# Reading a minibinder interface, one variant at a time

The surface this binder covers is a patchwork of loops and helices on the N-terminal domain of an Actinomycetes pyrroline-5-carboxylate reductase. The 70-residue binder meets it mainly through its first helix and the following loop. Every structure and outcome here is computed, and none is a laboratory measurement.

Target sequence: MKIGILGSGMMASAIAPHWIGAGHDVVVGGRTPERAQQLSADLGVEHGTLAEVAAFADVALLAVRSEGLGETLDLAGASRGTLAGTTVIDCGNAVHLGDYSQVRWDGRSLAEEVEFRAVGSKVVKAFNLCHADVWRTPTTYGGAPLRVPFCGSEEARSVARPLIELLGDPLDIGDLSQARHLEAMAIIMIRALASGQTPLRSAFNLLSADG

Starting binder: DNDGEVERTEFKTARDFELFARLLIIGDKMDILSEDSMKRRFAKLEKKAKKYDPEVAKKLRRLFISEGVL

Folding the sequences together gives this model.
Amino acid sequence: MKIGILGSGMMASAIAPHWIGAGHDVVVGGRTPERAQQLSADLGVEHGTLAEVAAFADVALLAVRSEGLGETLDLAGASRGTLAGTTVIDCGNAVHLGDYSQVRWDGRSLAEEVEFRAVGSKVVKAFNLCHADVWRTPTTYGGAPLRVPFCGSEEARSVARPLIELLGDPLDIGDLSQARHLEAMAIIMIRALASGQTPLRSAFNLLSADG
Amino acid sequence: DNDGEVERTEFKTARDFELFARLLIIGDKMDILSEDSMKRRFAKLEKKAKKYDPEVAKKLRRLFISEGVL
Repeated sequence: MKIGILGSGMMASAIAPHWIGAGHDVVVGGRTPERAQQLSADLGVEHGTLAEVAAFADVALLAVRSEGLGETLDLAGASRGTLAGTTVIDCGNAVHLGDYSQVRWDGRSLAEEVEFRAVGSKVVKAFNLCHADVWRTPTTYGGAPLRVPFCGSEEARSVARPLIELLGDPLDIGDLSQARHLEAMAIIMIRALASGQTPLRSAFNLLSADG
Repeated sequence: DNDGEVERTEFKTARDFELFARLLIIGDKMDILSEDSMKRRFAKLEKKAKKYDPEVAKKLRRLFISEGVL
């Protein structure tokens, strides 16, 4: 597939290599051209403006912090429909680190705000529960593959599933209205990791009893 | 970009600095903080740590380097 990476930070650098390694055609962009160029060089792929990357993508990974959401989508041309019909994977978290409160847009979750701003896009929430090092080097957690909860429209989930399978074991939790729960669960994960009670490379995993 | 949480936190022990450092590392690795925001917050934390105990400040810098965030 043609995969556009909208963002050039830690999450993008951790996730994109798995899709590149599987033979997908990946192009990277970001608000800072120098950082996008650096990431593309590190990954051995091409880079472009946010608008070029959006036009290229059959599937886009949106990997930006929430403060940069509006600018990234504006520069991508998302309000003009550049992402119409495109599956957009939102891996972000909109959290005030001082008090662990969530950012909301008129009651919408981050994933729902992406859908609102990116006219006609098919948004799926995935990968937001874990930090970049978990995605960079997949491994087992509690002796099992890491379950990766995801939600979105049925079409978007169908497109995202094979991409998620390259990083973990997908767990379908329904439509995009469920994204707020994944975003809340990420806050619990952040608090757990910051508390010093676990190694930094820890994750919540769904484990089944033997039997 | 509001980094007032570093100023509002009371650091009474070496562990207080270590736990706050973990929060900054996680914030960076989940793209909650930008690289510039993380570095600015680390600089403030490091200054406070130096006043508390220079060896704590050195440990924080080593932690950030080993985690790949500096």

Mutations always belong to the binder. Each variant is built on and compared with the baseline, the best design so far, which changes only where stated.

## Variant 1

Q: What do Asp1→Glu, at the N-terminus, and Glu67→Lys, in helix 3, do?

A: Computed binding goes down sharply. Both positions leave like-charged neighbours, target Glu67 and Asp133 respectively, but neither finds a steady partner. Contact between position 67 and target Leu200 disappears, as do binder Arg22's hydrogen bonds to the target backbone, possibly outweighing any relief from repulsion.

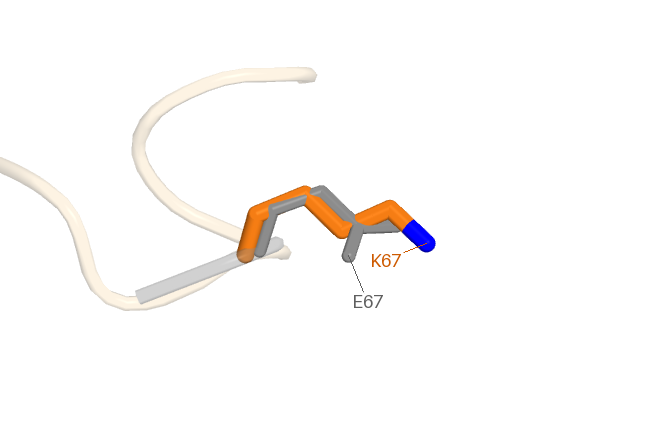
Glu67→Lys, with the old binder overlaid on the new pose, old side chain gray and new orange; target residues, blue in close-ups, are too distant to appear. Dashes in these pictures mark polar contacts in a single prediction; the text goes by what most predictions agree on, which may be fewer bonds.

## Variant 2

Q: How do Asp36→Leu, in helix 2, and Glu67→Tyr fare?

A: The variant ranks worse. Position 36 has no lasting contact either way, while Tyr67 stays against target Leu200 and removes a charge near target Asp133. These contacts do not explain the decline.

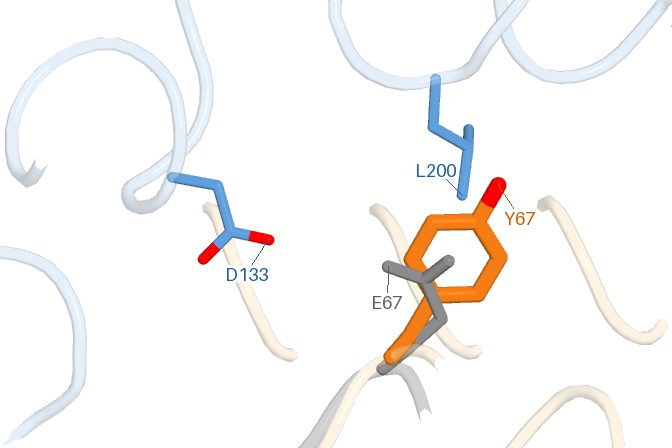
Glu67→Tyr with target Asp133 and Leu200.

## Variant 3

Q: What follows from Ile25→Met and Lys29→Leu, both in helix 1?

A: This is a far poorer predicted binder, with no reliable placement on the target. Ile25 only grazes target Leu200 in the baseline, whereas Lys29 forms a salt bridge with target Asp133. Leucine cannot supply that charge, a plausible cause.

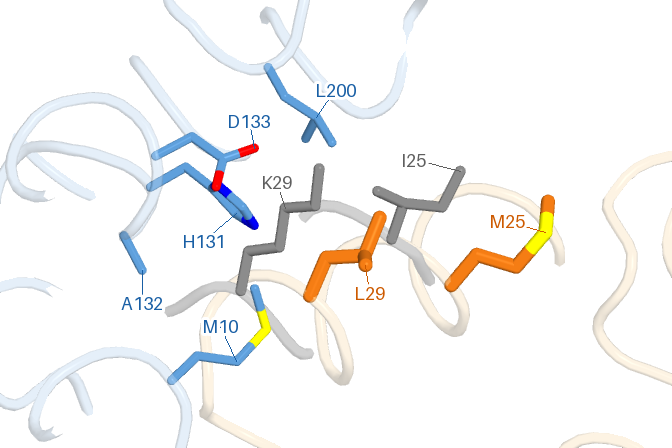
Lys29→Leu and Ile25→Met with target Met10, His131, Ala132, Asp133 and Leu200.

## Variant 4

Q: What about Asp31→Thr, in the loop, with Glu35→Arg, in helix 2?

A: The pair is expected to hurt. Asp31 hydrogen-bonds to the backbone of target Met10 and Met11; threonine instead rests against target Val64 and Arg65. Binder position 35 remains peripheral. A carboxylate suits exposed backbone amides, so losing it may matter.

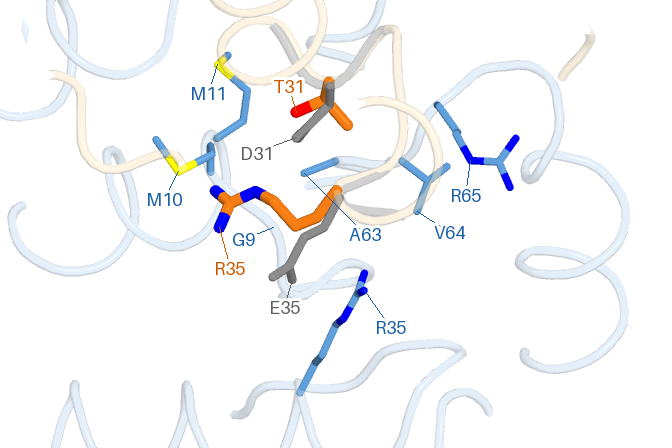
Asp31→Thr and Glu35→Arg with target residues including Met10, Met11, Arg35, Val64 and Arg65.

## Variant 5

Q: How does Leu23→Asn, in helix 1, work with Ser34→Leu, in the loop?

A: Computed binding falls. Asn23 gives up leucine's contact with target Ala194 and hydrogen-bonds to target Leu97 and Tyr100. Leu34 reaches beyond target Arg65 to Glu67 and Gly68. However, the binder shifts and its Arg22 loses a hydrogen bond to target Leu193, perhaps cancelling these gains.

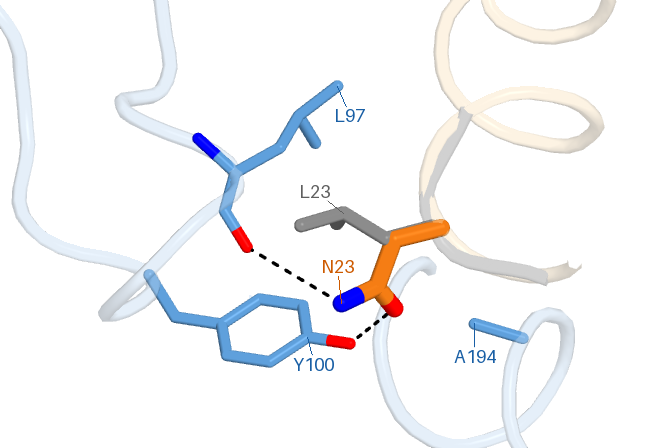
Leu23→Asn with target Leu97, Tyr100 and Ala194, the old binder overlaid on the new pose.

## Variant 6

Q: What happens with Arg22→Tyr and Met30→Tyr in helix 1?

A: The ranking is essentially unchanged. Tyr22 lacks arginine's hydrogen bonds to the backbone of target Leu193 and Thr198. Tyr30 keeps methionine's contacts with target Cys130, His131 and Ile190 and adds a hydrogen bond to target Leu129. Loss and gain may offset each other.

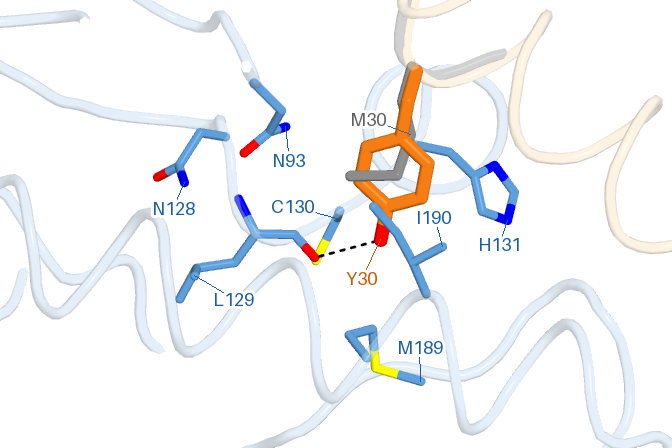
Met30→Tyr with target residues including Leu129, Cys130, His131 and Ile190.

## Variant 7

Q: Where do Leu19→Phe and Ile26→Val, in helix 1, lead?

A: They give a better predicted binder, and both carry forward into the new baseline. Phenylalanine lies against target Ala194 and Ser195, which leucine only brushes. The smaller Val26 retains target Ile190 and Leu193 but releases Leu200, which binder Ile25 now engages. The helix may sit more snugly, though neither mutation is tested alone.

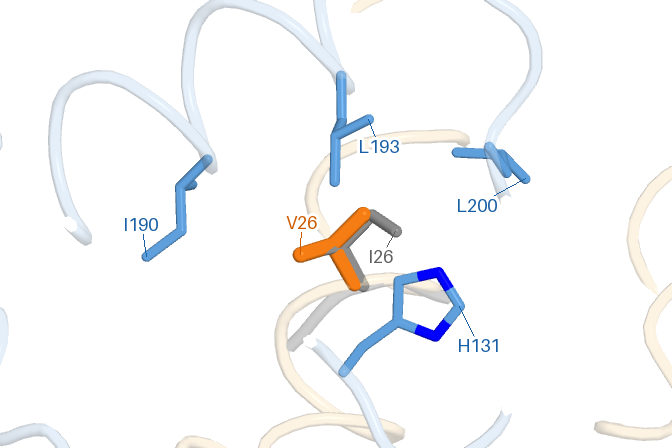
Ile26→Val with target His131, Ile190, Leu193 and Leu200.

## Variant 8

Q: What do Lys29→Arg and the loop mutation Leu33→Ile change?

A: Computed binding holds about level. Arginine preserves the salt bridge to target Asp133, and isoleucine still touches target Leu97. Both conserve the original chemistry. Binder Arg22 loses its backbone hydrogen bonds here without evident cost.

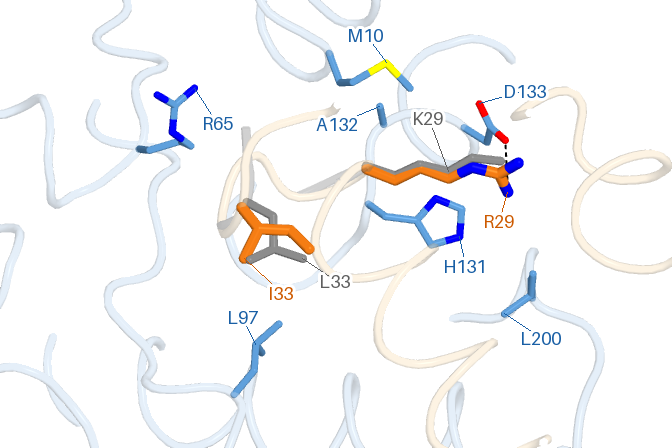
Lys29→Arg and Leu33→Ile with target residues including Leu97, His131, Ala132 and Asp133.

## Variant 9

Q: How do Asp28→Asn, in helix 1, and Glu35→Met compare with the baseline?

A: They rank worse. Asn28, like aspartate, only skims target Met10, and Met35 loses a faint contact with target Arg35. Binder Arg22 loses its hydrogen bonds and its contact with target Leu200, but variant 8 tolerates losing those bonds, so the cause is unclear.

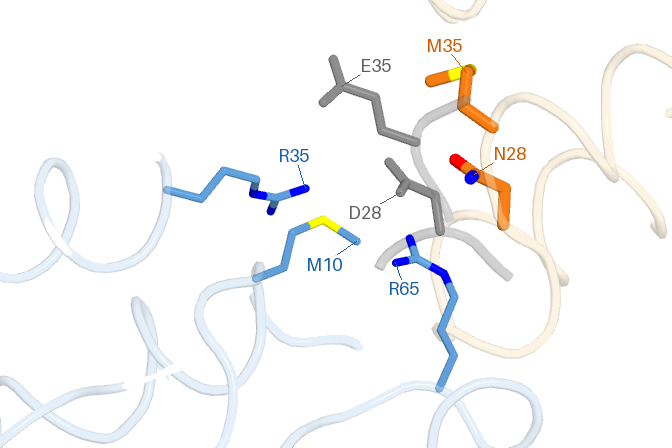
Asp28→Asn and Glu35→Met with target Met10, Arg35 and Arg65.

## Variant 10

Q: What results from Phe19→Ser and Asp31→Ser?

A: Predicted binding drops steeply. Ser19 no longer reaches target Ala194 and Ser195. Ser31 abandons target Gly9, Met10 and Met11 for a backbone hydrogen bond with target Asn93, and the binder shifts. Serine is probably too small to stand in at one or both sites.

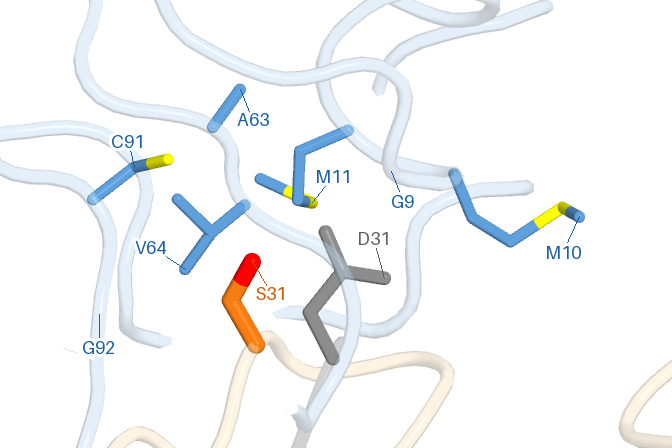
Asp31→Ser with target residues including Gly9, Met10 and Met11.

## Variant 11

Q: What about two tyrosines, Asp28→Tyr and Glu67→Tyr?

A: The variant ranks about the same. Tyr28 makes fuller contact with target Met10, while binder Lys29 loses touch with that residue. Tyr67 keeps target Leu200, and removing the charge near target Asp133 again brings no net gain.

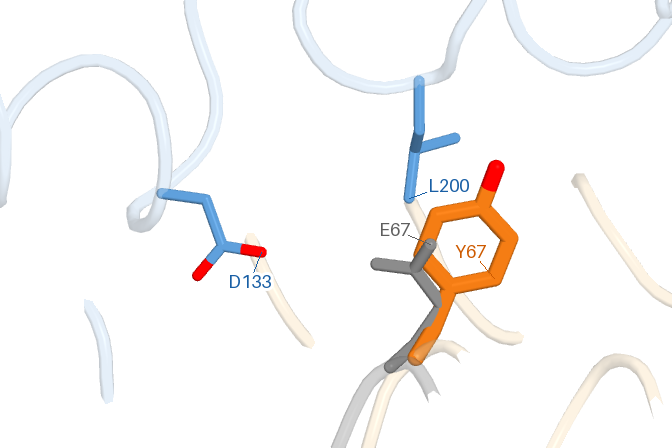
Glu67→Tyr with target Asp133 and Leu200.

## Variant 12

Q: And Asp28→Tyr with Arg41→Gln, in helix 2?

A: Computed binding goes up, and both mutations join the baseline. Tyr28 leans on target Met10, a natural pairing of aromatic ring and methionine, while position 41 has no steady contact before or after. Binder Asn2 also gains hydrogen bonds to the backbone of target Val95 and Leu97. Given variant 11, tyrosine cannot take sole credit.

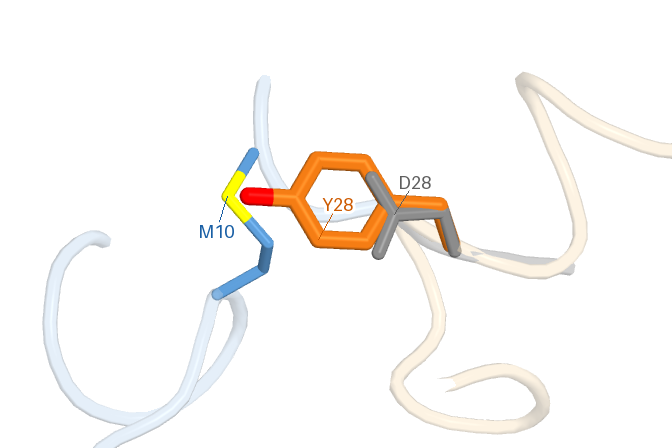
Asp28→Tyr with target Met10.

## Variant 13

Q: What do Glu5→Arg, near the N-terminus, and Lys29→Glu do?

A: They make a poorer predicted binder. Arg5 only grazes target Leu97 and Gly98, where glutamate sits closely. Glu29 keeps the backbone hydrogen bond with target Ala132 but replaces the salt bridge to target Asp133 with likely repulsion.

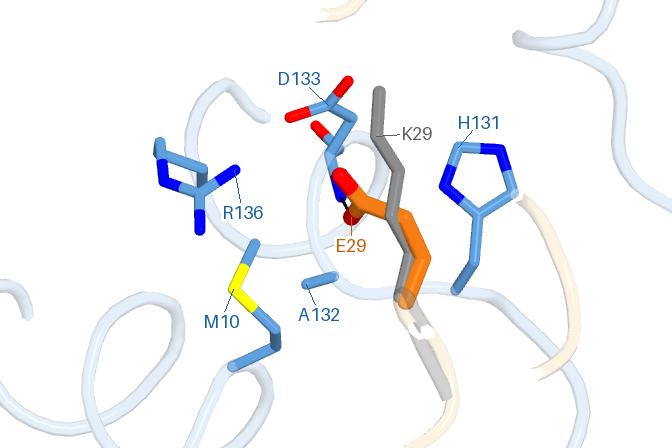
Lys29→Glu with target Met10, His131, Ala132, Asp133 and Arg136.

## Variant 14

Q: How do the neighbouring mutations Lys29→Ala and Met30→Asn fare?

A: They are expected to hurt. Ala29 loses target Met10 and the Asp133 salt bridge. Asn30 retains target His131 but not Cys130 or Ile190, suggesting that a short polar side chain fills this largely nonpolar patch poorly.

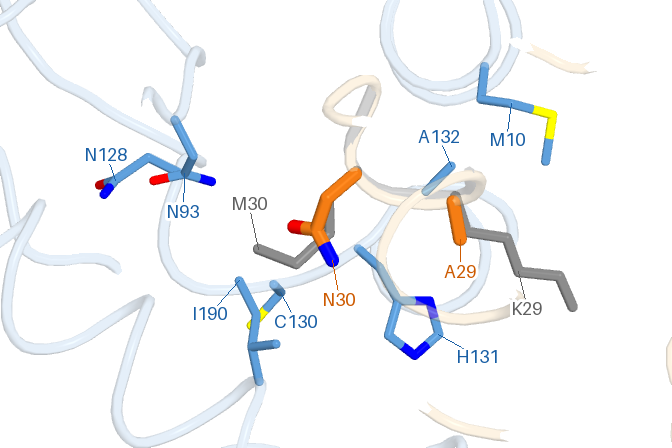
Met30→Asn and Lys29→Ala with target residues including Met10, Cys130, His131 and Ile190.

## Variant 15

Q: What happens when Arg22→Tyr accompanies Tyr28→Ile?

A: The design ranks far worse. Ile28 still touches target Met10. Tyr22 keeps target Ala194, Gly196 and Leu200 but lacks arginine's hydrogen bonds. Variant 6 tolerates Tyr22 alongside Tyr30, so the cost may depend on context or come from Ile28.

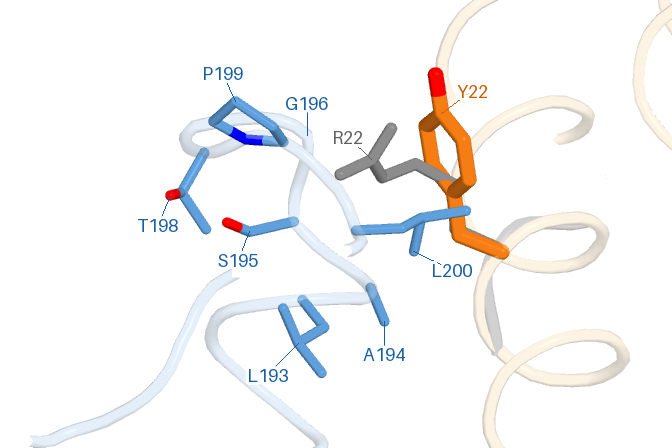
Arg22→Tyr with target Leu193, Ala194, Gly196, Thr198, Leu200 and neighbours.

## Variant 16

Q: What follows from Arg22→Met and Leu33→Gln?

A: Computed binding falls a long way. Of arginine's partners, Met22 retains only target Ala194, and it cannot donate side-chain hydrogen bonds. Polar Gln33 loosens leucine's hydrophobic contact with target Leu97. Either loss could contribute.

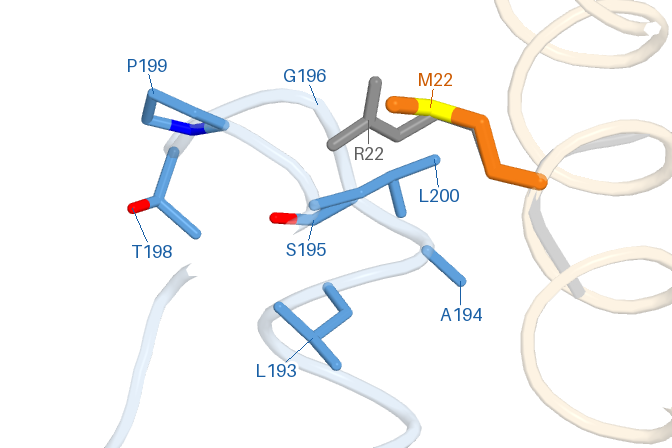
Arg22→Met with target Leu193, Ala194, Gly196, Thr198, Leu200 and neighbours.

## Variant 17

Q: How does Arg22→Val combine with Leu63→Lys, in helix 3?

A: The result is a much poorer predicted binder. Val22 touches only target Ala194, apparently too short to reach the loop beyond. Lys63 brushes target Leu200, where leucine has no steady contact. Binder Ile25 and Val26 also lose target Leu200 and Ile190, respectively.

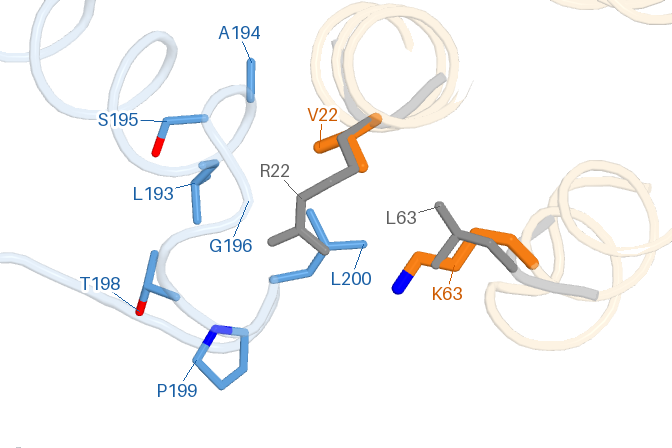
Arg22→Val and Leu63→Lys with target Leu193, Ala194, Thr198, Leu200 and neighbours.

## Variant 18

Q: What do Ile32→Ala, in the loop, and Glu35→His do?

A: Predicted binding goes down heavily. Ala32 keeps target Asn93 but trades Leu97 for Val95, and His35 loses the faint contact with target Arg35. The binder shifts, and its Arg22 loses its hydrogen bonds. Isoleucine's bulk may help seat the loop.

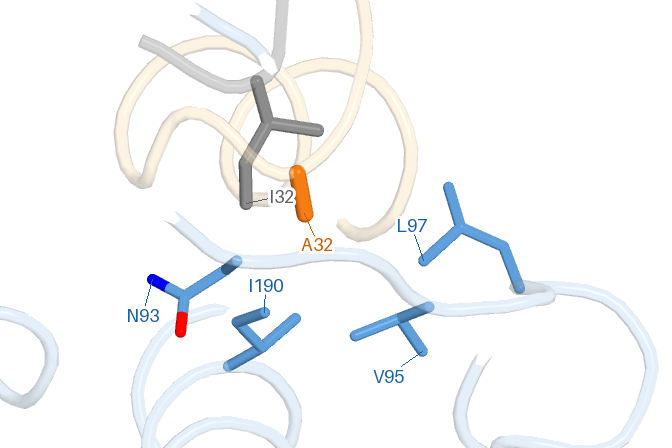
Ile32→Ala with target Asn93, Val95, Leu97 and Ile190.

## What this target wants

The best design is variant 12, carrying Leu19→Phe, Ile26→Val, Asp28→Tyr and Arg41→Gln. It ranks far better than the start, with a confidently predicted interface.

Final binder: DNDGEVERTEFKTARDFEFFARLLIVGYKMDILSEDSMKRQFAKLEKKAKKYDPEVAKKLRRLFISEGVL

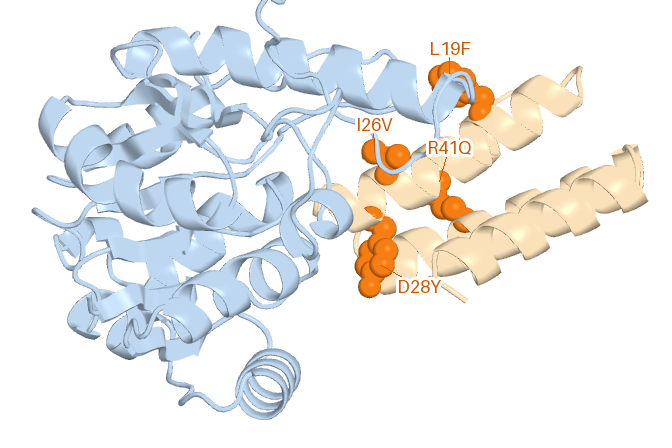
The final complex, target pale blue and binder pale orange, with side chains that differ from the start as orange spheres.

The predictions favor a nonpolar face on helix 1: binder Phe19, Leu23, Val26 and Met30 cover target Ala194, Tyr100, Leu193 and Ile190, while binder Tyr28 meets target Met10. In the loop, they favor bulky aliphatic side chains at binder positions 32 and 33 against target Leu97.

They also favor three charged binder residues: lysine or arginine at 29 for target Asp133, aspartate at 31 for the backbone of target Met10 and Met11, and arginine at 22 for the backbone of target Leu193 and Thr198, although tyrosine there is tolerated in one pairing.

Because mutations come in pairs, individual effects remain inferences. Still, the predictions argue against removing the positive charge at 29, shrinking 19 or 32, putting asparagine or glutamine on the nonpolar contacts, or changing binder Glu67 merely to relieve a nearby like charge.